The target is large ribosomal subunit protein bL17.

Target sequence: MARKLGRTTDHRMALLRNLASDLIIHERIETTEAKAKELKSVVEKMITLGKRGDLHARRQASSFLYNQEANENESVIQKLFDDVAPRYEDRQGGYTRVLKLGARQGDGANMAIIELV

Starting antibody Fv, numbered sequentially along each chain: VH: QVQLQQSGPRLVRPSQTLSLTCAISGDSISSKKAHWSWIRQSPSRGLEWLGRTRFYTKFFNDYAVSVKSRITVNPDTSRNQFTLQLNSVTPEDTALYYCARQGNRASGGLGDAFQYWGQGTLVTVSS VL: QSALTQPASVSGSPGQSITISCTGTSSDVRGIVYVNWYQQHPDKAPKVLLYENDKRPSGVSSRFSGSKSGNTASLTISGLQAEDQADYHCSSQLNKFTWVFGGGTKLTVL

The predicted pose of the binder on its target:
């Protein structure tokens, strides 16, 4: 479904995978409000996989996220499973939060911050 | 109740290593609900966060850019304490040094605020 | 040179309200989401007054309130009392695992 953004389904999924990987790396990113809402459910699923911690969960997360460097000598997948997900051991859902920033200058797109809680 | 007790020398010569210890009671250094930080305070720079250690699957360390090349924070689970090492000190490292327990936003509580502080150790770097 | 700017001093008389600001100083200030506030009396460690912009820990007076608008957080002290005379610090997570404090504000109660 092409919208005002002009993207195909493949391009939309690639963007979403990049944004999810970026959020795990940086733990806080700015994007449009619409993308932040989509990203919230995707990243929370990834964190749920990280909390399971088994090989099947790691394989599922690896099939979606781009396994780039999160920091010196640590991949995004390693960061998700070894650092990020263990933080939420005692919590069921609600691993991200969206802060609305209002419209940006230029195109007036509604912007938001999404961050790991 | 959580208490943090600091120890270490108060006078350090330039170019040497500043080393301080923070002993924890009422909590575990391996708590996933806490991050263990070093913060210093001086008249010229105010409060300055230096770095932390935190435990999840293993200990992870995070350091302020300004000191990253000189700092090490070492956890010690057997003694329930953590140390600050700051190498190659200059008189500009003269400050009141605190250890502090920082909250973990993921666990609720006081977010990432520094709720529990050690008593402070004034360290002077001079010849 | 802190990424968070506070006024160096503020003053007020007993019973008045005062506000202390904490403003991000770079183009990346939109990344300041949550601000914590600390009160520090002489020769004492800082004490948490507010966390996550406007939340009060148990035991902190309701005279202390907070807000955030854009890149500026504010601490408001209503019904000013002599014991409120202290230094006040804001802090926030600035980057990936980096915390920063404002320069501090000395509050004088006249």
């Amino acid at each position: 479904m092409a919208r005002k953004l002009g993207r195909t389904t493949d391009h939309r999924m690639a963007l979403l995978r990049n944004l999810a990987s970026d959020l795990i790396i940086h733990e806080r990113i700015e994007t449009t409000e619409a993308k932040a809402k989509e990203l919230k459910s995707v990243v929370e699923k990834m964190i749920t996989l990280g909390k399971r911690g088994d090989l099947h969960a790691r394989r599922q997360a690896s099939s979606f996220l781009y396994n780039q460097e999160a920091n010196e000598n640590e991949s995004v997948i390693q960061k998700l499973f070894d650092d990020v997900a263990p933080r939420y051991e005692d919590r069921q859902g609600g691993y991200t939060r969206v802060l609305k920033l209002g419209a940006r200058q230029g195109d007036g797109a509604n912007m938001a911050i999404i961050e790991l809680v | 109740q959580v208490q943090l007790q600091q120890s270490g020398p108060r006078l350090v010569r330039p170019s040497q290593t500043l080393s301080l210890t923070c002993a924890i009671s009422g909590d575990s250094i391996s708590s996933k609900k806490a991050h263990w930080s070093w913060i210093r305070q001086s008249p010229s720079r105010g409060l300055e966060w230096l770095g932390r250690t935190r435990f999840y699957t293993k200990f992870f360390n995070d350091y302020a850019v300004s000191v990253k090349s000189r700092i090490t924070v070492n956890p010690d689970t057997s003694r329930n304490q953590f140390t600050l090492q700051l190498n190659s000190v200059t008189p500009e490292d003269t400050a009141l040094y605190y250890c502090a327990r920082q909250g973990n936003r993921a666990s609720g509580g006081l977010g990432d605020a520094f709720q529990y502080w050690g008593q402070g150790t004034l360290v002077t770097v001079s010849s | 040179q802190s990424a968070l700017t506070q006024p160096a001093s503020v003053s007020g008389s007993p019973g008045q309200s005062i506000t202390i600001s904490c403003t991000g100083t770079s183009s990346d200030v939109r990344g300041i989401v949550y601000v914590n506030w600390y009160q520090q009396h002489p020769d004492k460690a800082p004490k948490v007054l507010l966390y996550e912009n406007d939340k009060r820990p148990s035991g902190v007076s309701s005279r202390f309130s907070g807000s955030k608008s854009g890149n500026t957080a504010s601490l408001t002290i209503s019904g000013l009392q002599a014991e409120d005379q202290a230094d006040y610090h804001c802090s926030s997570q600035l980057n990936k695992f980096t915390w920063v404090f404002g320069g501090g504000t000395k509050l004088t109660v006249l």

All structures and outcomes here are computed predictions, untested by experiment.

## Variant 1

Q: How does light V33L, in CDR-L1, compare with the starting design?

A: It outperforms the start in silico and becomes the running best. Leucine keeps valine's contacts with target Arg28 and Leu99 and also reaches Ile113, probably covering this strand surface more fully. Light Gln93 and Lys96 gain contacts with target Arg28, though heavy Arg105 also comes near that like charge.

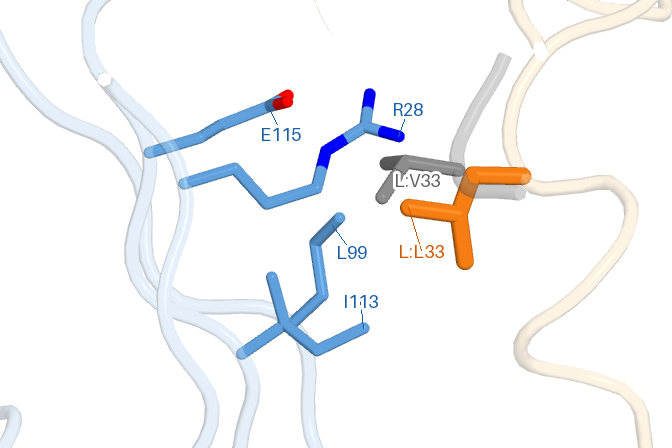
Light V33L, with the old side chain gray, the new one orange, and target Arg28, Leu99, Ile113 and Glu115 blue. Here and below, any dashes link polar atoms that lie close in one sampled model; a bond that most other predictions lack is treated as absent in the text.

## Variant 2

Q: What does heavy R54L do in CDR-H2?

A: Computed binding goes down sharply. The arginine forms a salt bridge with target Asp83 while lying near Arg87, and the leucine variant cannot be placed reliably. The bridge to this helix seems to outweigh any repulsion.

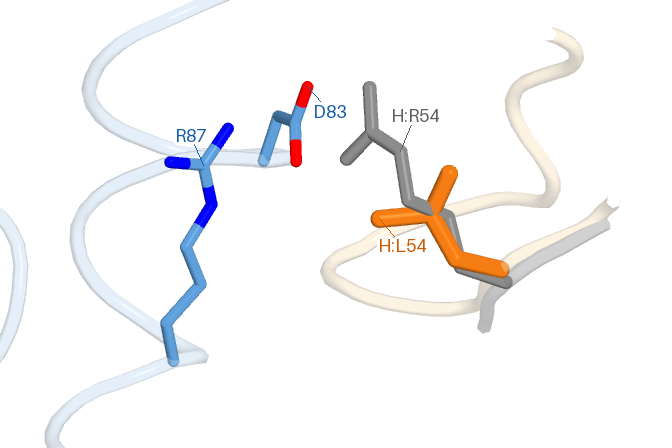
Heavy R54L laid onto the earlier design's pose, with target Asp83 and Arg87.

## Variant 3

Q: How do light R30Y and Y34W fare together in CDR-L1?

A: They underperform badly in silico, leaving the binding position uncertain. Light Arg30 normally pairs with target Glu30, while light Tyr34 lies against target Arg97 and Leu99 and hydrogen-bonds to Glu115. Lost charge, a lost hydroxyl or extra bulk could each be responsible.

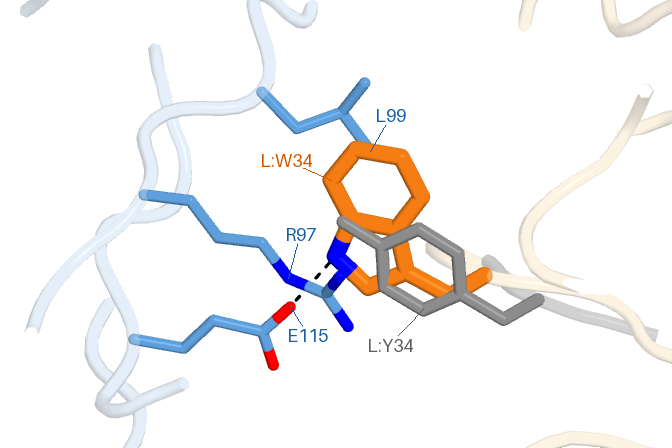
Light Y34W beside target Arg97, Leu99 and Glu115.

## Variant 4

Q: What follows from heavy R105L in CDR-H3?

A: Computed binding holds about level, so arginine stays. Leucine removes a positive charge near target Arg28 and Arg97 and touches Val117. Changes elsewhere may cancel out: light Lys96 gains a salt bridge to target Glu115, for example, while heavy Thr57 loses a backbone hydrogen bond to target Asp82.

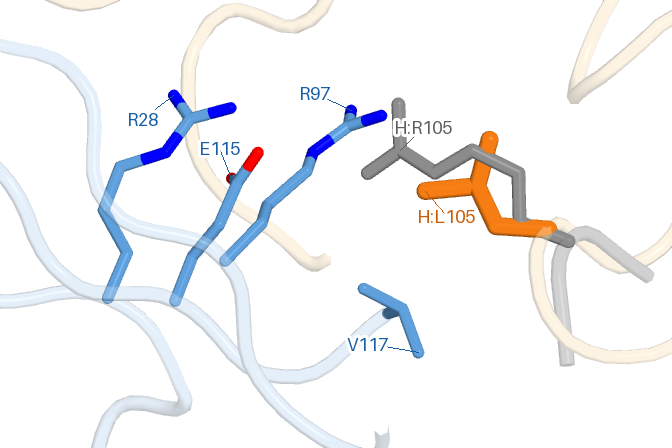
Heavy R105L among target Arg28, Arg97, Glu115 and Val117.

## Variant 5

Q: What happens with light Y34K in CDR-L1 plus light K96E in CDR-L3?

A: The modelled interaction gets much weaker, with no dependable arrangement. Lysine replaces the ring beside target Arg97, and glutamate replaces a lysine that contacts target Glu27, Arg28 and the Leu116 backbone. Either new charge could be repelled.

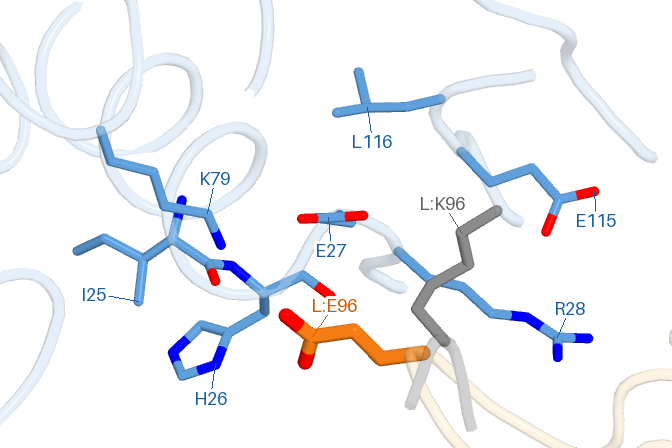
Light K96E with nearby target residues, including Glu27, Arg28 and Leu116.

## Variant 6

Q: How does the design respond to heavy K32V in CDR-H1 and heavy R105V in CDR-H3?

A: Computed binding drops steeply, and the docking becomes unclear. Valine cannot replace heavy Lys32's salt bridge to target Glu89. Heavy position 105 tolerates leucine, but the shorter, beta-branched valine may behave differently, so neither substitution can be singled out.

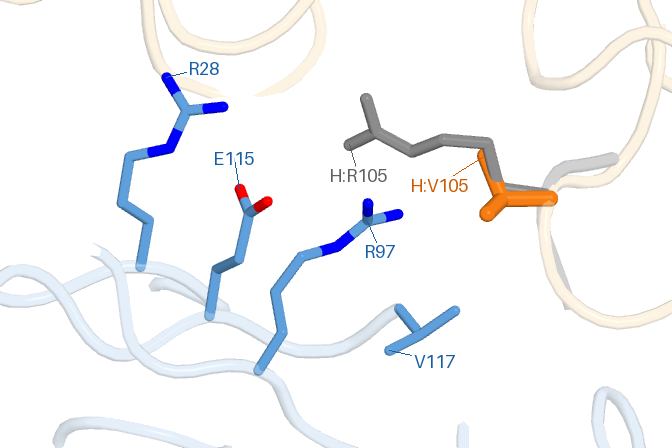
Heavy R105V laid onto the earlier design's pose, with target Arg28, Arg97, Glu115 and Val117.

## Variant 7

Q: What is the effect of heavy N104S in CDR-H3?

A: The modelled interaction gets much stronger, and the serine joins light Leu33 in the running best. Neither asparagine nor serine touches the target consistently, so contacts do not explain the gain. An effect on loop shape is one possibility.

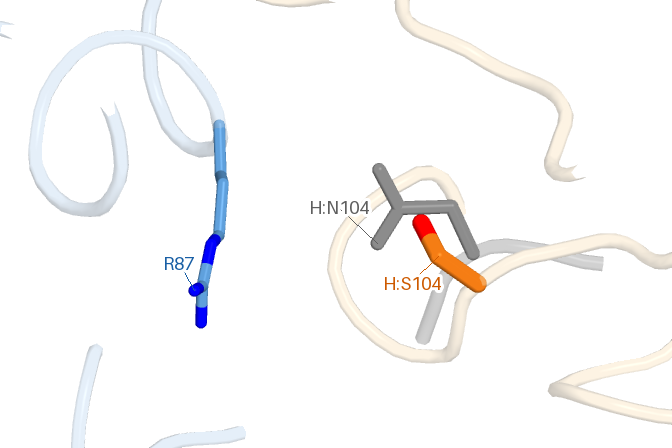
Heavy N104S shown with target Arg87.

## Variant 8

Q: Where do heavy A106E in CDR-H3 and light L33V in CDR-L1 leave the design?

A: It falls far below the running best in silico, without a trustworthy placement. Heavy Ala106 rests against target Tyr88, where glutamate may be too large or polar. Valine also undoes the earlier extension toward target Ile113, so both substitutions may contribute.

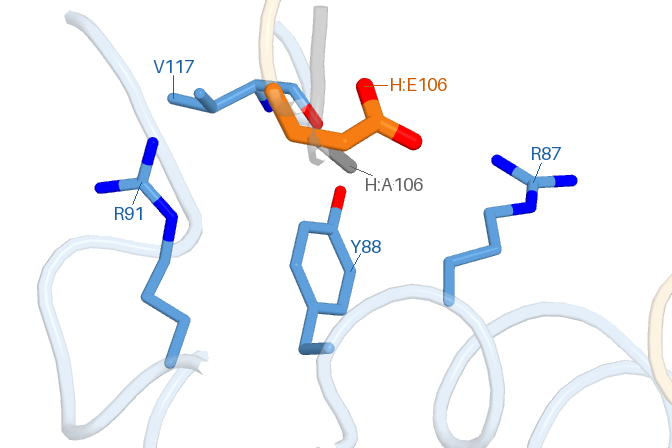
Heavy A106E beside target Arg87, Tyr88, Arg91 and Val117.

## Variant 9

Q: How does light Y34L fare in CDR-L1?

A: Computed binding goes down. Tyrosine both presses against and hydrogen-bonds to target Arg97 and Glu115, whereas leucine only grazes them. This charged pair appears to favor a long ring with a polar tip, and a new contact between heavy Ala106 and target Arg87 does not compensate.

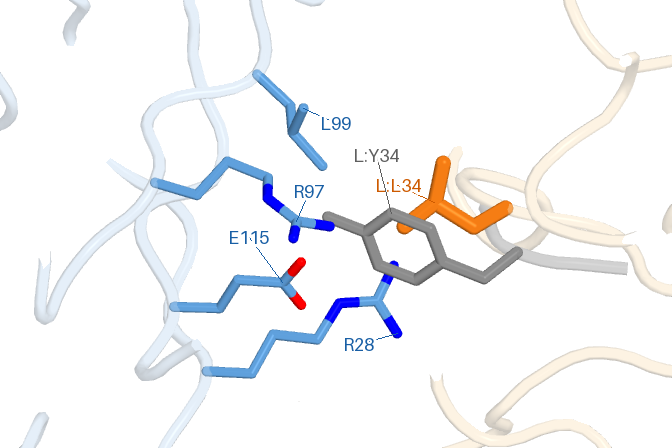
Light Y34L with target Arg28, Arg97, Leu99 and Glu115.

## Variant 10

Q: What comes of pairing heavy T57H in CDR-H2 with light Y34N in CDR-L1?

A: The pair underperforms by a wide margin in silico, and its orientation is unresolved. Heavy Thr57 hydrogen-bonds to the backbone of target Asp82 and touches Pro86, a fit histidine may crowd. Asparagine may be too short to span target Arg97 and Glu115. Their separate effects are unknown.

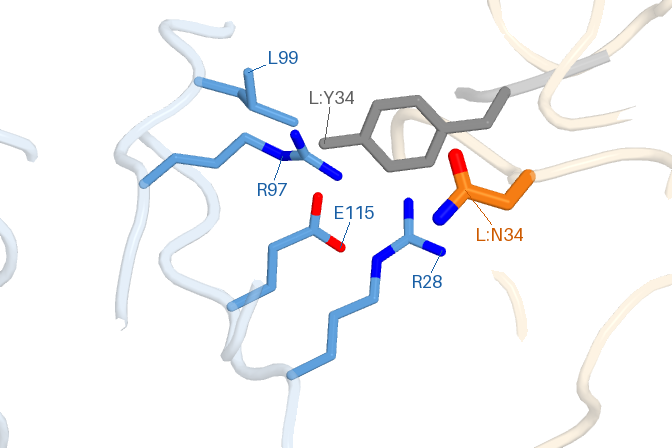
Light Y34N with target Arg28, Arg97, Leu99 and Glu115.

## Variant 11

Q: What do heavy A106K in CDR-H3 and light L33W in CDR-L1 do together?

A: They make the modelled interaction much weaker, and no convincing complex emerges. Both add bulk, one where alanine meets target Tyr88 and the other where leucine meets target Arg28, Leu99 and Ile113. Crowding at either site is plausible.

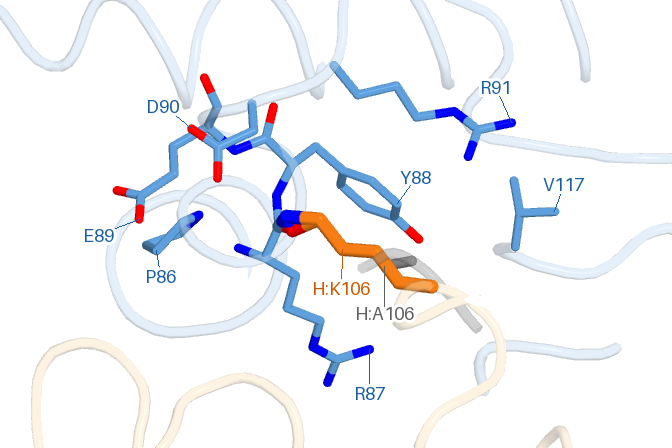
Heavy A106K with surrounding target residues, including Arg87, Tyr88 and Arg91.

## Variant 12

Q: How does light L33F, in CDR-L1, compare with the running best?

A: It underperforms in silico. Phenylalanine keeps target Leu99 but loses Arg28 and Ile113. Light Tyr34 also lets go of target Glu115, and light Gln93 loses its hydrogen bond to target Arg28, suggesting that the rigid ring disturbs its neighbors.

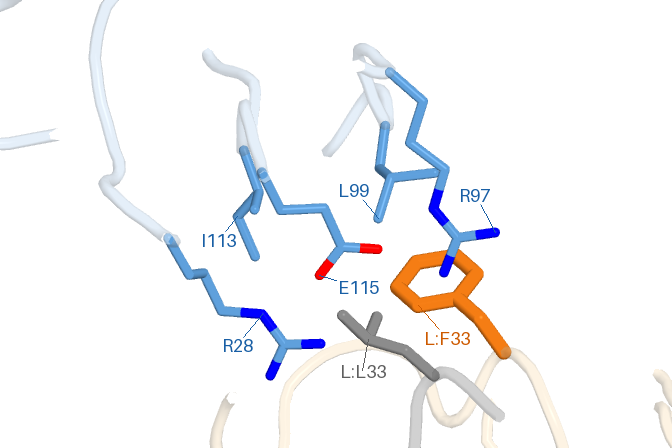
Light L33F among target Arg28, Arg97, Leu99, Ile113 and Glu115.

## Variant 13

Q: What happens with light G31Y in CDR-L1 plus light Q93D in CDR-L3?

A: Computed binding goes up, and both substitutions enter the running best. Where glycine makes no lasting contact, tyrosine hydrogen-bonds to target Glu30 and lies across it, Leu101 and Ile113. Aspartate turns glutamine's hydrogen bond with target Arg28 into a salt bridge. The added surface, the charge pairing or both could explain the gain.

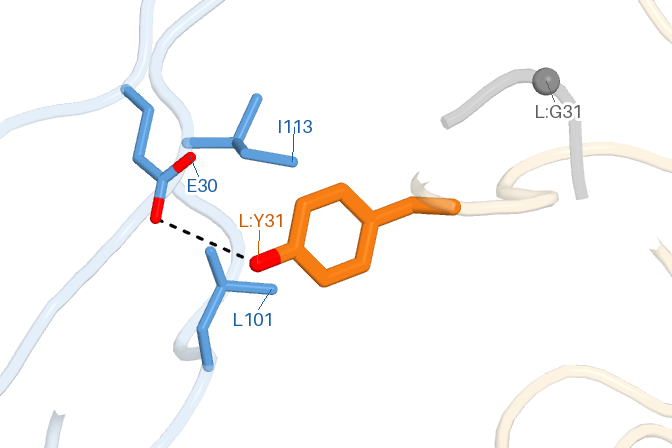
Light G31Y, with the old binder laid onto the new pose, beside target Glu30, Leu101 and Ile113.

## Variant 14

Q: What does light K96R do in CDR-L3?

A: The modelled interaction is essentially unchanged, and lysine is kept. Arginine preserves the contacts with target Glu27, Arg28 and the Leu116 backbone. It adds a salt bridge to Glu27, perhaps offset by nearness to the target's positive Arg28 and Arg87.

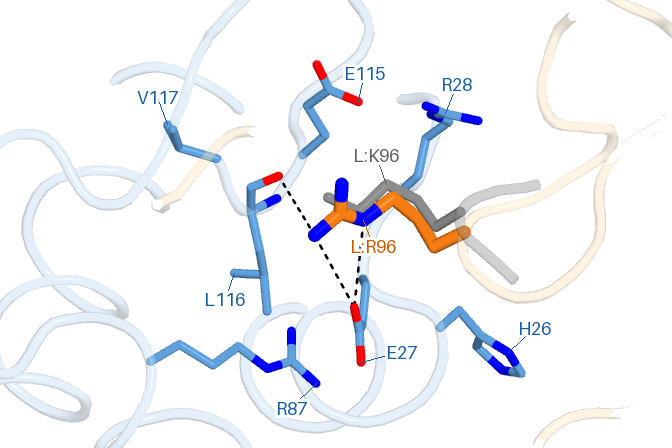
Light K96R with target residues including Glu27, Arg28, Arg87 and Leu116.

## Variant 15

Q: What is the effect of heavy F60Y in CDR-H2?

A: It roughly ties the running best in silico and is not carried forward. Tyrosine still touches target Asp83 and gains a hydrogen bond to Glu74, but gives up phenylalanine's contact with Asp82, apparently an even trade.

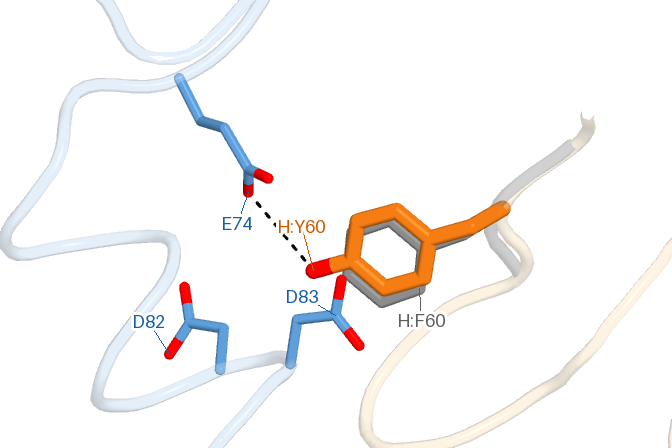
Heavy F60Y beside target Glu74, Asp82 and Asp83.

## Variant 16

Q: How does light L94F fare in CDR-L3?

A: Computed binding stays about the same, so leucine remains. Both side chains merely brush target Arg28, which probably leaves the larger ring little to contribute.

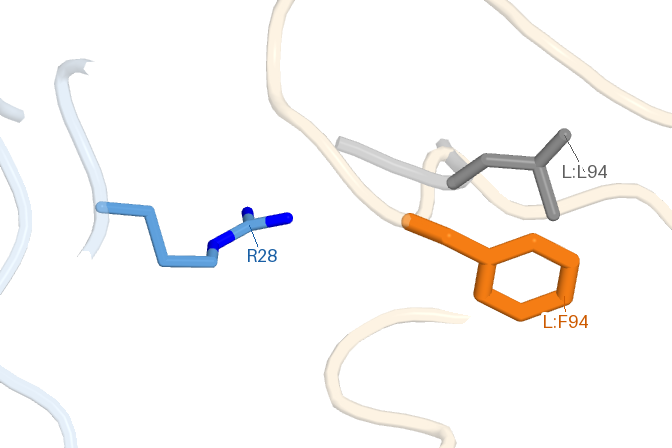
Light L94F shown with target Arg28.

## What the predictions favor

The best design overall is variant 13, which carries heavy N104S and light G31Y, V33L and Q93D. It far outperforms the start in silico, and its interface is predicted with confidence.

Final sequence: VH: QVQLQQSGPRLVRPSQTLSLTCAISGDSISSKKAHWSWIRQSPSRGLEWLGRTRFYTKFFNDYAVSVKSRITVNPDTSRNQFTLQLNSVTPEDTALYYCARQGSRASGGLGDAFQYWGQGTLVTVSS VL: QSALTQPASVSGSPGQSITISCTGTSSDVRYILYVNWYQQHPDKAPKVLLYENDKRPSGVSSRFSGSKSGNTASLTISGLQAEDQADYHCSSDLNKFTWVFGGGTKLTVL

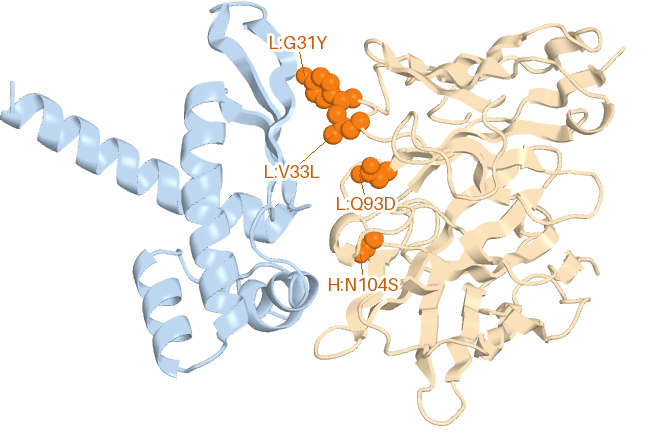
The whole final complex, with the target pale blue, the binder pale orange and side chains that differ from the start as orange spheres.

On the target's strands, the predictions favor a close fit combined with polar partners. Light position 33 does better with leucine than with valine or phenylalanine against target Arg28, Leu99 and Ile113. Light Tyr34 suits target Arg97 and Glu115, and light Arg30 complements target Glu30. Light Tyr31 and Asp93 are favored as a pair, covering target Leu101 and Ile113 and matching the charge of Arg28.

Along the target's helical patch and adjoining loop, the favored design keeps heavy Arg54 for target Asp83 and heavy Lys32 for target Glu89, along with compact heavy Thr57 and Ala106. Of these, only Arg54 is tested alone. Heavy position 104 strongly favors serine over asparagine despite making no stable contact.

The predictions argue against removing the bridge to target Asp83, placing an aromatic ring at light position 33 or replacing light Tyr34. Extra polar bonds appear to offer little when they cost an existing contact or bring like charges together.